Heavy- and Light-Chain Variants of an Antibody Fv Against the Bacterial Toxin HigB

Target, the HigB toxin protein from Bacteria: MCPGLSCRLIIDTCKYTQYTKTVIKTFRHKGLEDFFKQGSKAGIQPPHAGRLRLQLAKLDASKNHQDMNLPGWKLHPLAGNLKDHWAVWVNGNWRLIFTFDNGDAILVDYQDYH
Starting design, an antibody Fv with each chain numbered sequentially from its first residue: VH: EVQLQQSGPELVKPGASVKISCKASGYDFTDYAINWMKQSPEKSLEWIGEIGTLKGETTDNQKFKAKATLTVDKSSSTAYMQLKSLTSEDSAVYYCARHPMKYWGQGTSVTVSS VL: DIVLTQSPASLAVSLGQRATISCRASESVTYDDDSYLQWYQQKPGQPPKVLIYAASLLQSGVPARFSGSGSGTDFSLNIHPVEEDDIAMYFCQQDYNDVPTFGGGTKLEIK

Structure prediction before any mutation:
């Protein structure tokens, strides 16, 4: 059955709406996930809430790391076992870390960079 | 498809109470908090509060704390807002929205008249 | 609470022309280069729909003829070229602090 559309043609065709489109698919950091979804500050540094909200909103709308290249965010690549991951500055030494899989942000994390 | 379906219009007398429902579908209800807004003809939009859908915790606008009570029923994927001691100033359209206010319900009109 | 004052209250623009809507905040909603200011569109009989977040970032699926600018206390929404589908109310909204507030709205009409 074709979700979201009726199909009727001489040749049966179906169009799917983008019901499954999500941009952030997975988190490594539970407190950050709760903040993104429920607004809970319990698992994050409360002074970071404003910037994290904007960064997560932008990440959710992003298809690749270049979409996170905004003034003051200091987008940069990571190395070693985080090769192909990117980070933006949150505050102080704290970073929002992410990578992309087929246009979706995954493994989103929030760590004291040191 | 994410949908928030609100209960139908209410015509009520001053002093009464009304309970507006907001039924969620197309996602896991307990994953995202629900916000409530008031839109009156004389004022634009006002934020009433937010309720976490997993634990039922609320963050309320102090202006509405005595007027509105927010609850959730996880088993029916439904958020509720009860408005009490209604006056003509409470006549408005009320909206629920999924955190972070990207998906909105269709609105519920409340008319308070004698 | 941070008060958002929109101007004008009503605006009539010819098809294909530019519409500009202003939003002034009673205190800065910008910190460390981040602006906590959104723009919403509300068509008659419909709930609000976000167009712009963080002052200038276009929401996914919103046409590029919508743009936002500004910082601190002064912000603008720009629509160019204006199309018939743009007849709506437009609101700014801040979430700089824990109490989101909305502007009074601007009605866009086609003349």
């Amino acid at each position: 059955m074709c979700p979201g559309l009726s199909c009727r043609l001489i040749i049966d065709t179906c169009k799917y709406t983008q019901y499954t489109k999500t941009v952030i698919k997975t988190f490594r950091h539970k407190g950050l996930e709760d903040f993104f979804k429920q607004g809970s500050k319990a698992g994050i540094q409360p002074p970071h809430a404003g910037r994290l909200r904007l960064q997560l909103a932008k990440l959710d709308a992003s298809k690749n790391h270049q979409d996170m290249n905004l003034p003051g965010w200091k987008l940069h690549p990571l190395a070693g076992n985080l090769k192909d991951h990117w980070a933006v500055w949150v505050n102080g030494n704290w970073r929002l870390i992410f990578t992309f899989d087929n246009g979706d942000a995954i493994l989103v994390d929030y760590q004291d960079y040191h | 498809e994410v949908q928030l379906q609100q209960s139908g219009p209410e015509l009520v007398k001053p002093g009464a109470s009304v309970k507006i429902s907001c039924k969620a579908s197309g996602y896991d209800f307990t994953d995202y908090a629900i916000n409530w807004m008031k839109q009156s003809p004389e004022k634009s939009l006002e934020w009433i509060g937010e309720i976490g859908t997993l634990k039922g915790e609320t963050t309320d606008n102090q202006k509405f704390k005595a007027k509105a009570t927010l609850t959730v029923d996880k088993s029916s994927s439904t958020a509720y807002m009860q408005l009490k001691s209604l006056t003509s100033e409470d006549s408005a359209v009320y909206y629920c929205a999924r955190h972070p206010m990207k998906y909105w319900g269709q609105g519920t009109s409340v008319t308070v008249s004698s | 609470d941070i008060v958002l004052t929109q101007s004008p209250a009503s605006l009539a623009v010819s098809l294909g022309q530019r519409a500009t809507i202003s939003c002034r905040a009673s205190e800065s909603v910008t910190y460390d280069d981040d602006s906590y200011l959104q723009w919403y569109q509300q068509k008659p009989g419909q709930p609000p729909k976000v167009l712009i977040y963080a002052a200038s970032l276009l929401q996914s699926g919103v046409p590029a003829r919508f743009s936002g600018s500004g910082s601190g206390t002064d912000f603008s929404l720009n629509i160019h070229p204006v199309e018939e589908d743009d007849i709506a109310m437009y609101f700014c909204q801040q979430d700089y602090n824990d109490v989101p507030t909305f502007g009074g709205g601007t009605k866009l009409e086609i003349k």

The structures and the outcomes described here are all computed; none comes from a binding measurement.

The first variant carries the light-chain swap Ser35Ala, in CDR-L1. Versus the template, here the starting design, the Ser35Ala variant is probably an equally good binder, and the template stays as it is. Ser35 only grazes Leu54 of the target, and Ala35 does the same. The lost hydroxyl had no modelled partner on the target, which probably explains why its removal costs nothing.

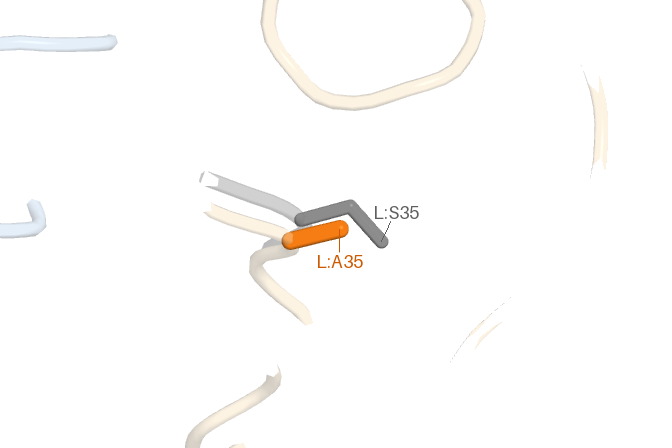
Close-up of light-chain Ser35Ala, with the old side chain in gray and the new one in orange; target residues would be blue, but none is close enough to be drawn. Throughout, dashed lines are the polar contacts of just the one model drawn; the text goes by what most predictions agree on, which may be fewer bonds.

Next comes Ser60His in the light chain, at the edge of CDR-L2. Here's the takeaway for Ser60His: predicted binding holds steady, and the template is unchanged. Ser60 has no lasting contact with the target, whereas His60 rests against the target's Tyr19. The added contact probably lies too far out on the rim to matter much.

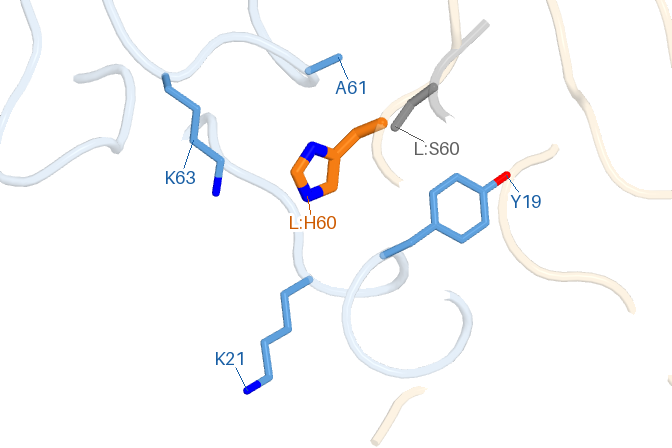
Close-up of light-chain Ser60His with target residues Tyr19, Lys21, Ala61 and Lys63.

The light-chain swap Asp34Gln falls in CDR-L1. With Asp34Gln introduced, the predicted affinity of the binder for the target falls sharply, so the template is kept. Asp34 forms a salt bridge with the target's Arg51, hydrogen-bonds to Trp73 and lies against Leu54. For the Gln34 variant, the model finds no placement it can trust, so its contacts cannot be compared. Gln is similar in shape but neutral, and the loss of the negative charge facing Arg51 is the likely reason.

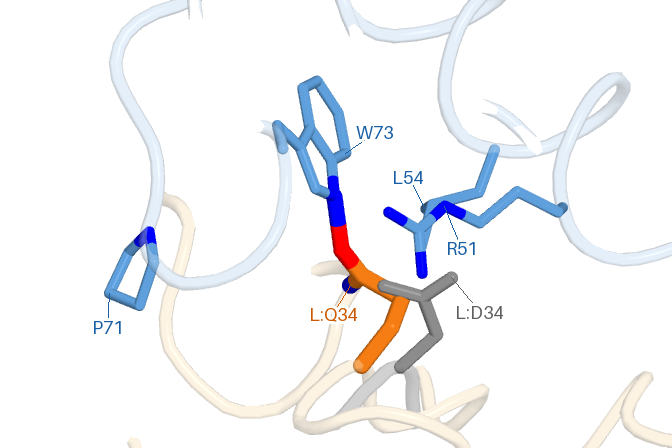
Close-up of light-chain Asp34Gln with target residues Arg51, Leu54, Pro71 and Trp73.

Two residues along in the same light-chain loop is Tyr36Glu. Versus the template, the Tyr36Glu variant is probably the weaker binder, and it is not carried forward. Tyr36 packs against Gly50 and Leu54 of the target, and its side chain hydrogen-bonds to the backbone of Arg51. With Glu36 the modelled pose is again unreliable. Glu brings a negative charge close to Arg51, but it has no aromatic ring to cover Leu54, and that loss may outweigh any gain in charge.

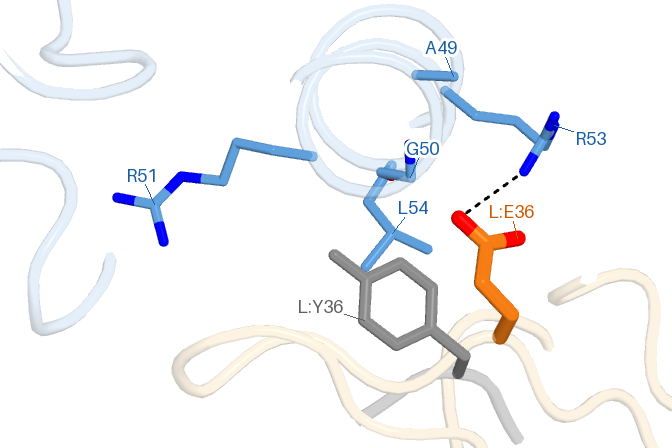
Close-up of light-chain Tyr36Glu with target residues Ala49, Gly50, Arg51, Arg53 and Leu54.

In the heavy chain, Asp31Tyr changes a CDR-H1 residue. Here's the takeaway for Asp31Tyr: binding is predicted to deteriorate badly, and the template stands. Asp31 pairs its negative charge with the target's Lys37, while its backbone hydrogen-bonds to Gln38. No dependable pose emerges for Tyr31. Tyr is much larger and carries no charge to offer Lys37, so either change could contribute.

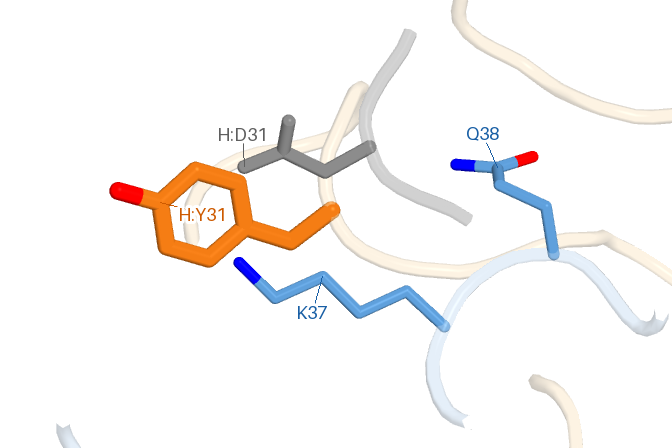
Close-up of heavy-chain Asp31Tyr with target residues Lys37 and Gln38.

The following variant joins two heavy-chain swaps, Leu54Arg/Pro100Phe, in CDR-H2 and CDR-H3. With Leu54Arg/Pro100Phe introduced, the predicted affinity of the binder for the target rises, and this variant becomes the template. Leu54 merely brushes Gln38 of the target; Arg54 packs on Gln38 and forms a salt bridge with Asp34. Pro100 has no lasting contact, but Phe100 packs among Phe36, Arg53, Leu56 and Ala57. The modelled pose also shifts. New charge pairing and new aromatic packing both plausibly help, but the swaps came together, so their shares cannot be separated.

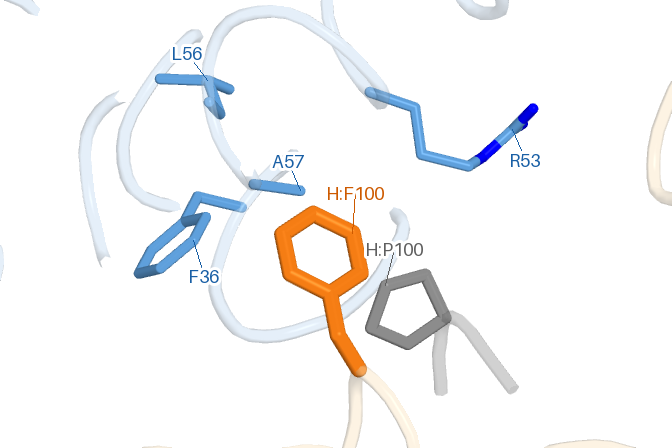
Close-up of heavy-chain Pro100Phe with target residues Phe36, Arg53, Leu56 and Ala57.

Light-chain position 60 is changed again, this time by Ser60Tyr. Versus the template, the Ser60Tyr variant is probably an equally good binder, and the template does not change. In the present pose Ser60 touches the target's Thr20; Tyr60 touches Gln18 instead, and the pose moves somewhat. One peripheral contact replaces another, which fits the flat result, as it did for His60.

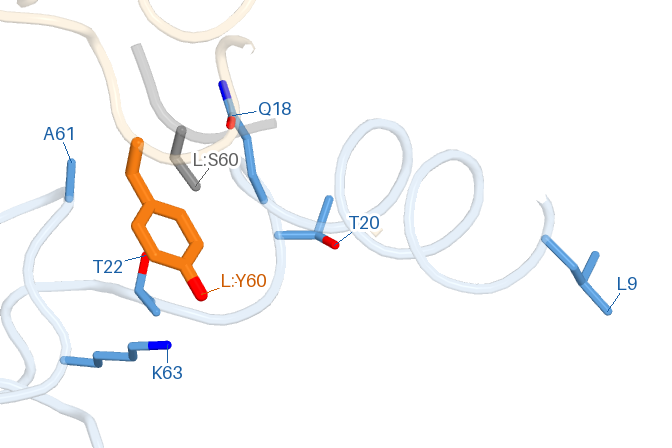
Close-up of light-chain Ser60Tyr with target residues Leu9, Gln18, Thr20, Thr22, Ala61 and Lys63.

Also in CDR-L2 of the light chain is Leu57Phe. Here's the takeaway for Leu57Phe: binding is expected to hold steady, and the template remains in place. Leu57 packs on the target's Leu70, and so does Phe57, one hydrophobic side chain standing in for another. The pose shifts, and heavy-chain Tyr32 and Lys102 gain contacts, Tyr32 with Phe36 and Lys102 with the backbones of Thr22 and Asp60. Why these additions bring no predicted gain is not clear from the contacts.

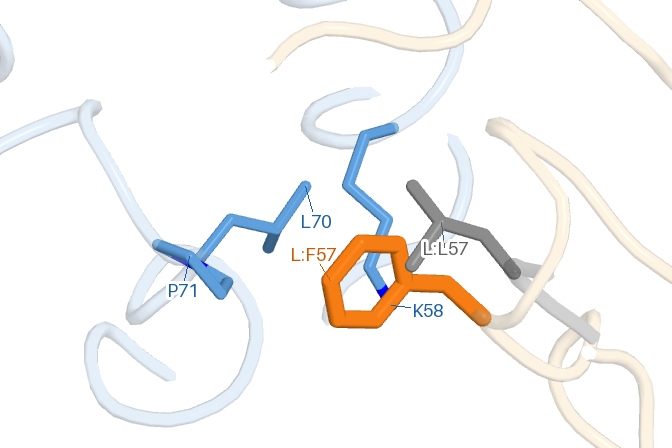
Close-up of light-chain Leu57Phe with target residues Lys58, Leu70 and Pro71.

Light-chain position 34 returns with Asp34Tyr. With Asp34Tyr introduced, the predicted affinity of the binder for the target falls steeply, and the template is retained. Asp34 still has its salt bridge with Arg51, its hydrogen bond to Trp73 and its packing on Leu54, all on the target. Tyr34 yields no trustworthy pose. Like Gln, Tyr lacks the negative charge, so the same inference covers both swaps, although Tyr's extra bulk may add to the problem.

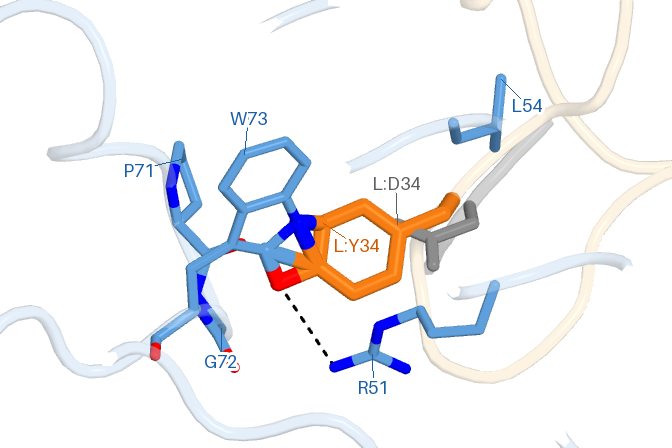
Close-up of light-chain Asp34Tyr with target residues Arg51, Leu54, Pro71, Gly72 and Trp73.

Two heavy-chain swaps are then paired, Ala33Trp/Thr53Leu, in CDR-H1 and CDR-H2. Versus the template, the Ala33Trp/Thr53Leu variant is probably a far weaker binder, and it is set aside. Ala33 packs on the target's Gln38 and shares a backbone-to-backbone hydrogen bond with Lys37. Thr53 hydrogen-bonds to Gln38 through both its backbone and its side chain. Neither replacement can be placed with confidence. Trp may be too bulky where Ala fits closely, and Leu has no hydroxyl for Gln38, but the pair does not show which swap does the harm.

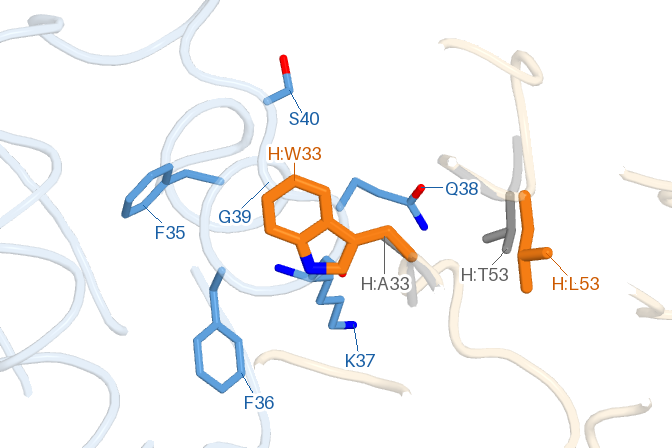
Close-up of heavy-chain Ala33Trp/Thr53Leu, laid onto the earlier design's pose, with target residues Phe35, Phe36, Lys37, Gln38, Gly39 and Ser40.

CDR-H3 of the heavy chain is altered by His99Arg. Here's the takeaway for His99Arg: predicted binding improves greatly, and this variant is the new template. The His99 side chain hydrogen-bonds to the backbone of the target's Phe36 and packs on Lys37. The Arg99 side chain hydrogen-bonds to the backbones of both Phe35 and Phe36. Arg's longer side chain, with several hydrogen-bonding groups, is the likely advantage. The pose shifts too, and heavy-chain Asp31 again forms its salt bridge with Lys37, so the gain may not be wholly local.

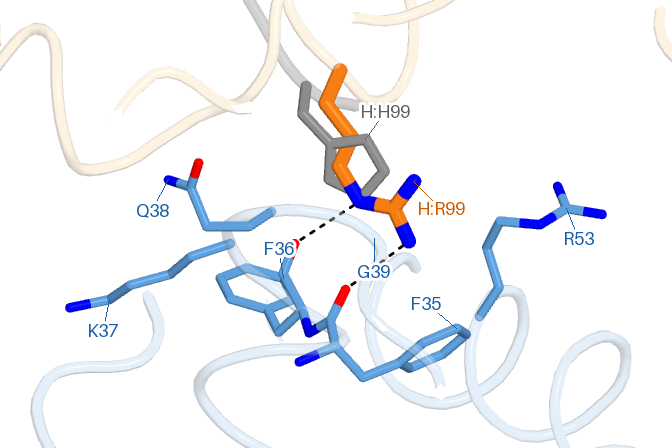
Close-up of heavy-chain His99Arg with target residues Phe35, Phe36, Lys37, Gln38, Gly39 and Arg53.

Another heavy-chain pair follows, Ala33Met/Arg54Asn. With Ala33Met/Arg54Asn introduced, the predicted affinity of the binder for the target holds about steady, and the template is unchanged. Met33 keeps both contacts of Ala33, with Lys37 and Gln38 of the target. Asn54 keeps its contacts with Gln38 but gives up Arg54's salt bridge with Asp34. It also removes a positive charge lying near Lys37, so loss and relief may roughly cancel, though the pairing leaves this open.

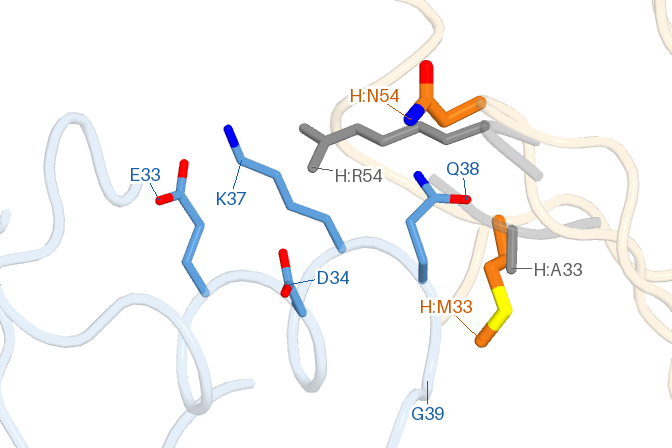
Close-up of heavy-chain Ala33Met/Arg54Asn with target residues Glu33, Asp34, Lys37, Gln38 and Gly39.

Heavy-chain position 99 is revisited with Arg99Lys. Versus the template, the Arg99Lys variant is probably much the weaker binder, and Arg99 is kept. Lys99 packs on the target's Phe36, Lys37 and Gln38, but the hydrogen bonds to the backbones of Phe35 and Phe36 are gone. Since Lys has the same positive charge, charge alone does not seem to be what this position needs; the hydrogen bonds probably matter more.

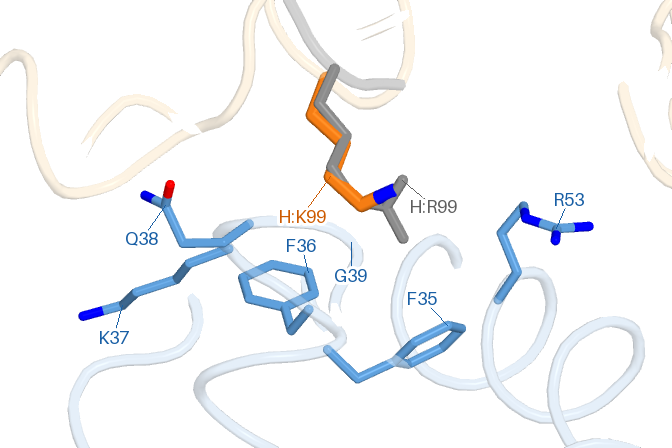
Close-up of heavy-chain Arg99Lys with target residues Phe35, Phe36, Lys37, Gln38, Gly39 and Arg53.

Further along heavy-chain CDR-H3 is Tyr103His. Here's the takeaway for Tyr103His: binding is predicted to hold steady, and the template stays. Neither Tyr103 nor His103 keeps a lasting contact with the target, which fits the lack of change.

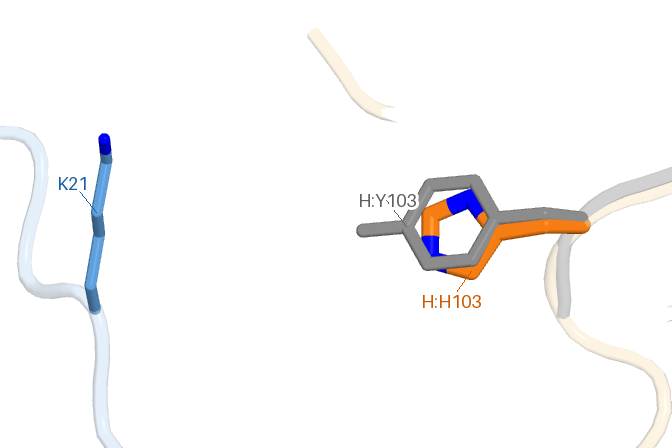
Close-up of heavy-chain Tyr103His with target residue Lys21.

The last variant carries Tyr32Trp, in CDR-H1 of the heavy chain. With Tyr32Trp introduced, the predicted affinity of the binder for the target rises, and the variant becomes the template. Tyr32 packs on the target's Phe36; Trp32 covers both Phe36 and Lys37. The larger aromatic surface is a plausible reason. Nearby, Asp31 exchanges its salt bridge with Lys37 for a backbone hydrogen bond to Gln38, and Arg99 now packs on Lys37.

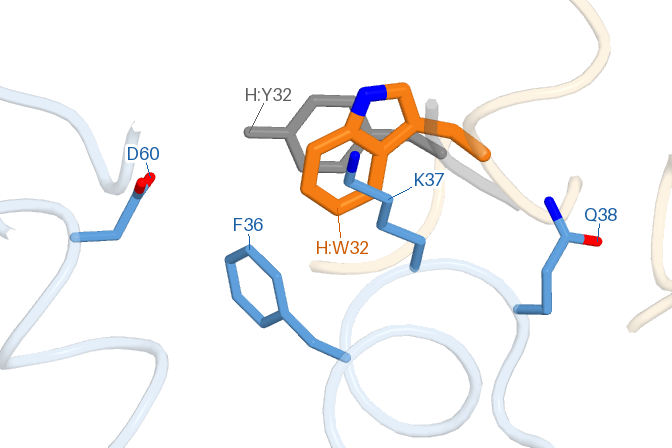
Close-up of heavy-chain Tyr32Trp with target residues Phe36, Lys37, Gln38 and Asp60.

This last variant is the best design overall and is predicted to bind far better than the starting one. It differs by four heavy-chain swaps, Tyr32Trp/Leu54Arg/His99Arg/Pro100Phe, and its light chain is unchanged.

Final design: VH: EVQLQQSGPELVKPGASVKISCKASGYDFTDWAINWMKQSPEKSLEWIGEIGTRKGETTDNQKFKAKATLTVDKSSSTAYMQLKSLTSEDSAVYYCARRFMKYWGQGTSVTVSS VL: DIVLTQSPASLAVSLGQRATISCRASESVTYDDDSYLQWYQQKPGQPPKVLIYAASLLQSGVPARFSGSGSGTDFSLNIHPVEEDDIAMYFCQQDYNDVPTFGGGTKLEIK

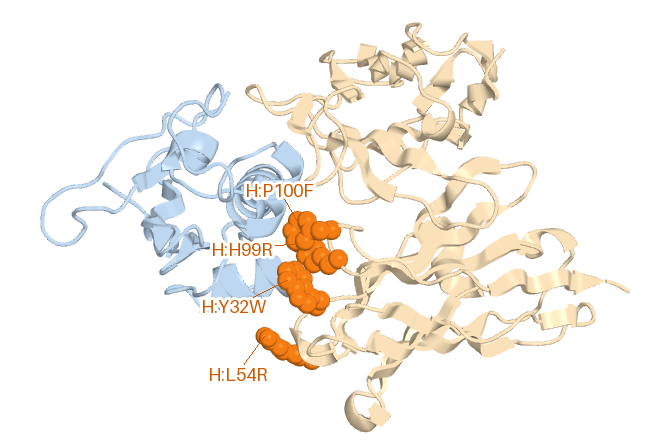
The whole final complex, with the target in pale blue, the binder in pale orange and the side chains that differ from the start as orange spheres.

For this face of HigB, the predictions favor a light chain that presents negative charge and a heavy chain that combines hydrogen bonding with aromatic packing. Light-chain position 34 should stay Asp, facing Arg51, since neutral Gln and Tyr are both predicted to be far worse. Light-chain Asp32, Asp95 and Asp98 also pair with target Arg or Lys residues, though no swap tests them. Light-chain position 36 favors Tyr over Glu.

On the heavy chain, position 99 favors Arg, whose hydrogen bonds to the Phe35 and Phe36 backbones neither His nor Lys matches in full. Position 32 favors a broad aromatic, with Trp ahead of Tyr. Asp suits position 31 better than Tyr, although its salt bridge with Lys37 is absent from the final model. Phe100 adds packing and Arg54 a salt bridge, but they arrived together, and Asn54 alongside Met33 is predicted to do about as well as Arg54 with Ala33. The combination of Trp33 and Leu53 is best avoided, with the blame unassigned. Light-chain positions 35, 57 and 60 and heavy-chain position 103 tolerate the swaps tried, so they offer little leverage but some freedom.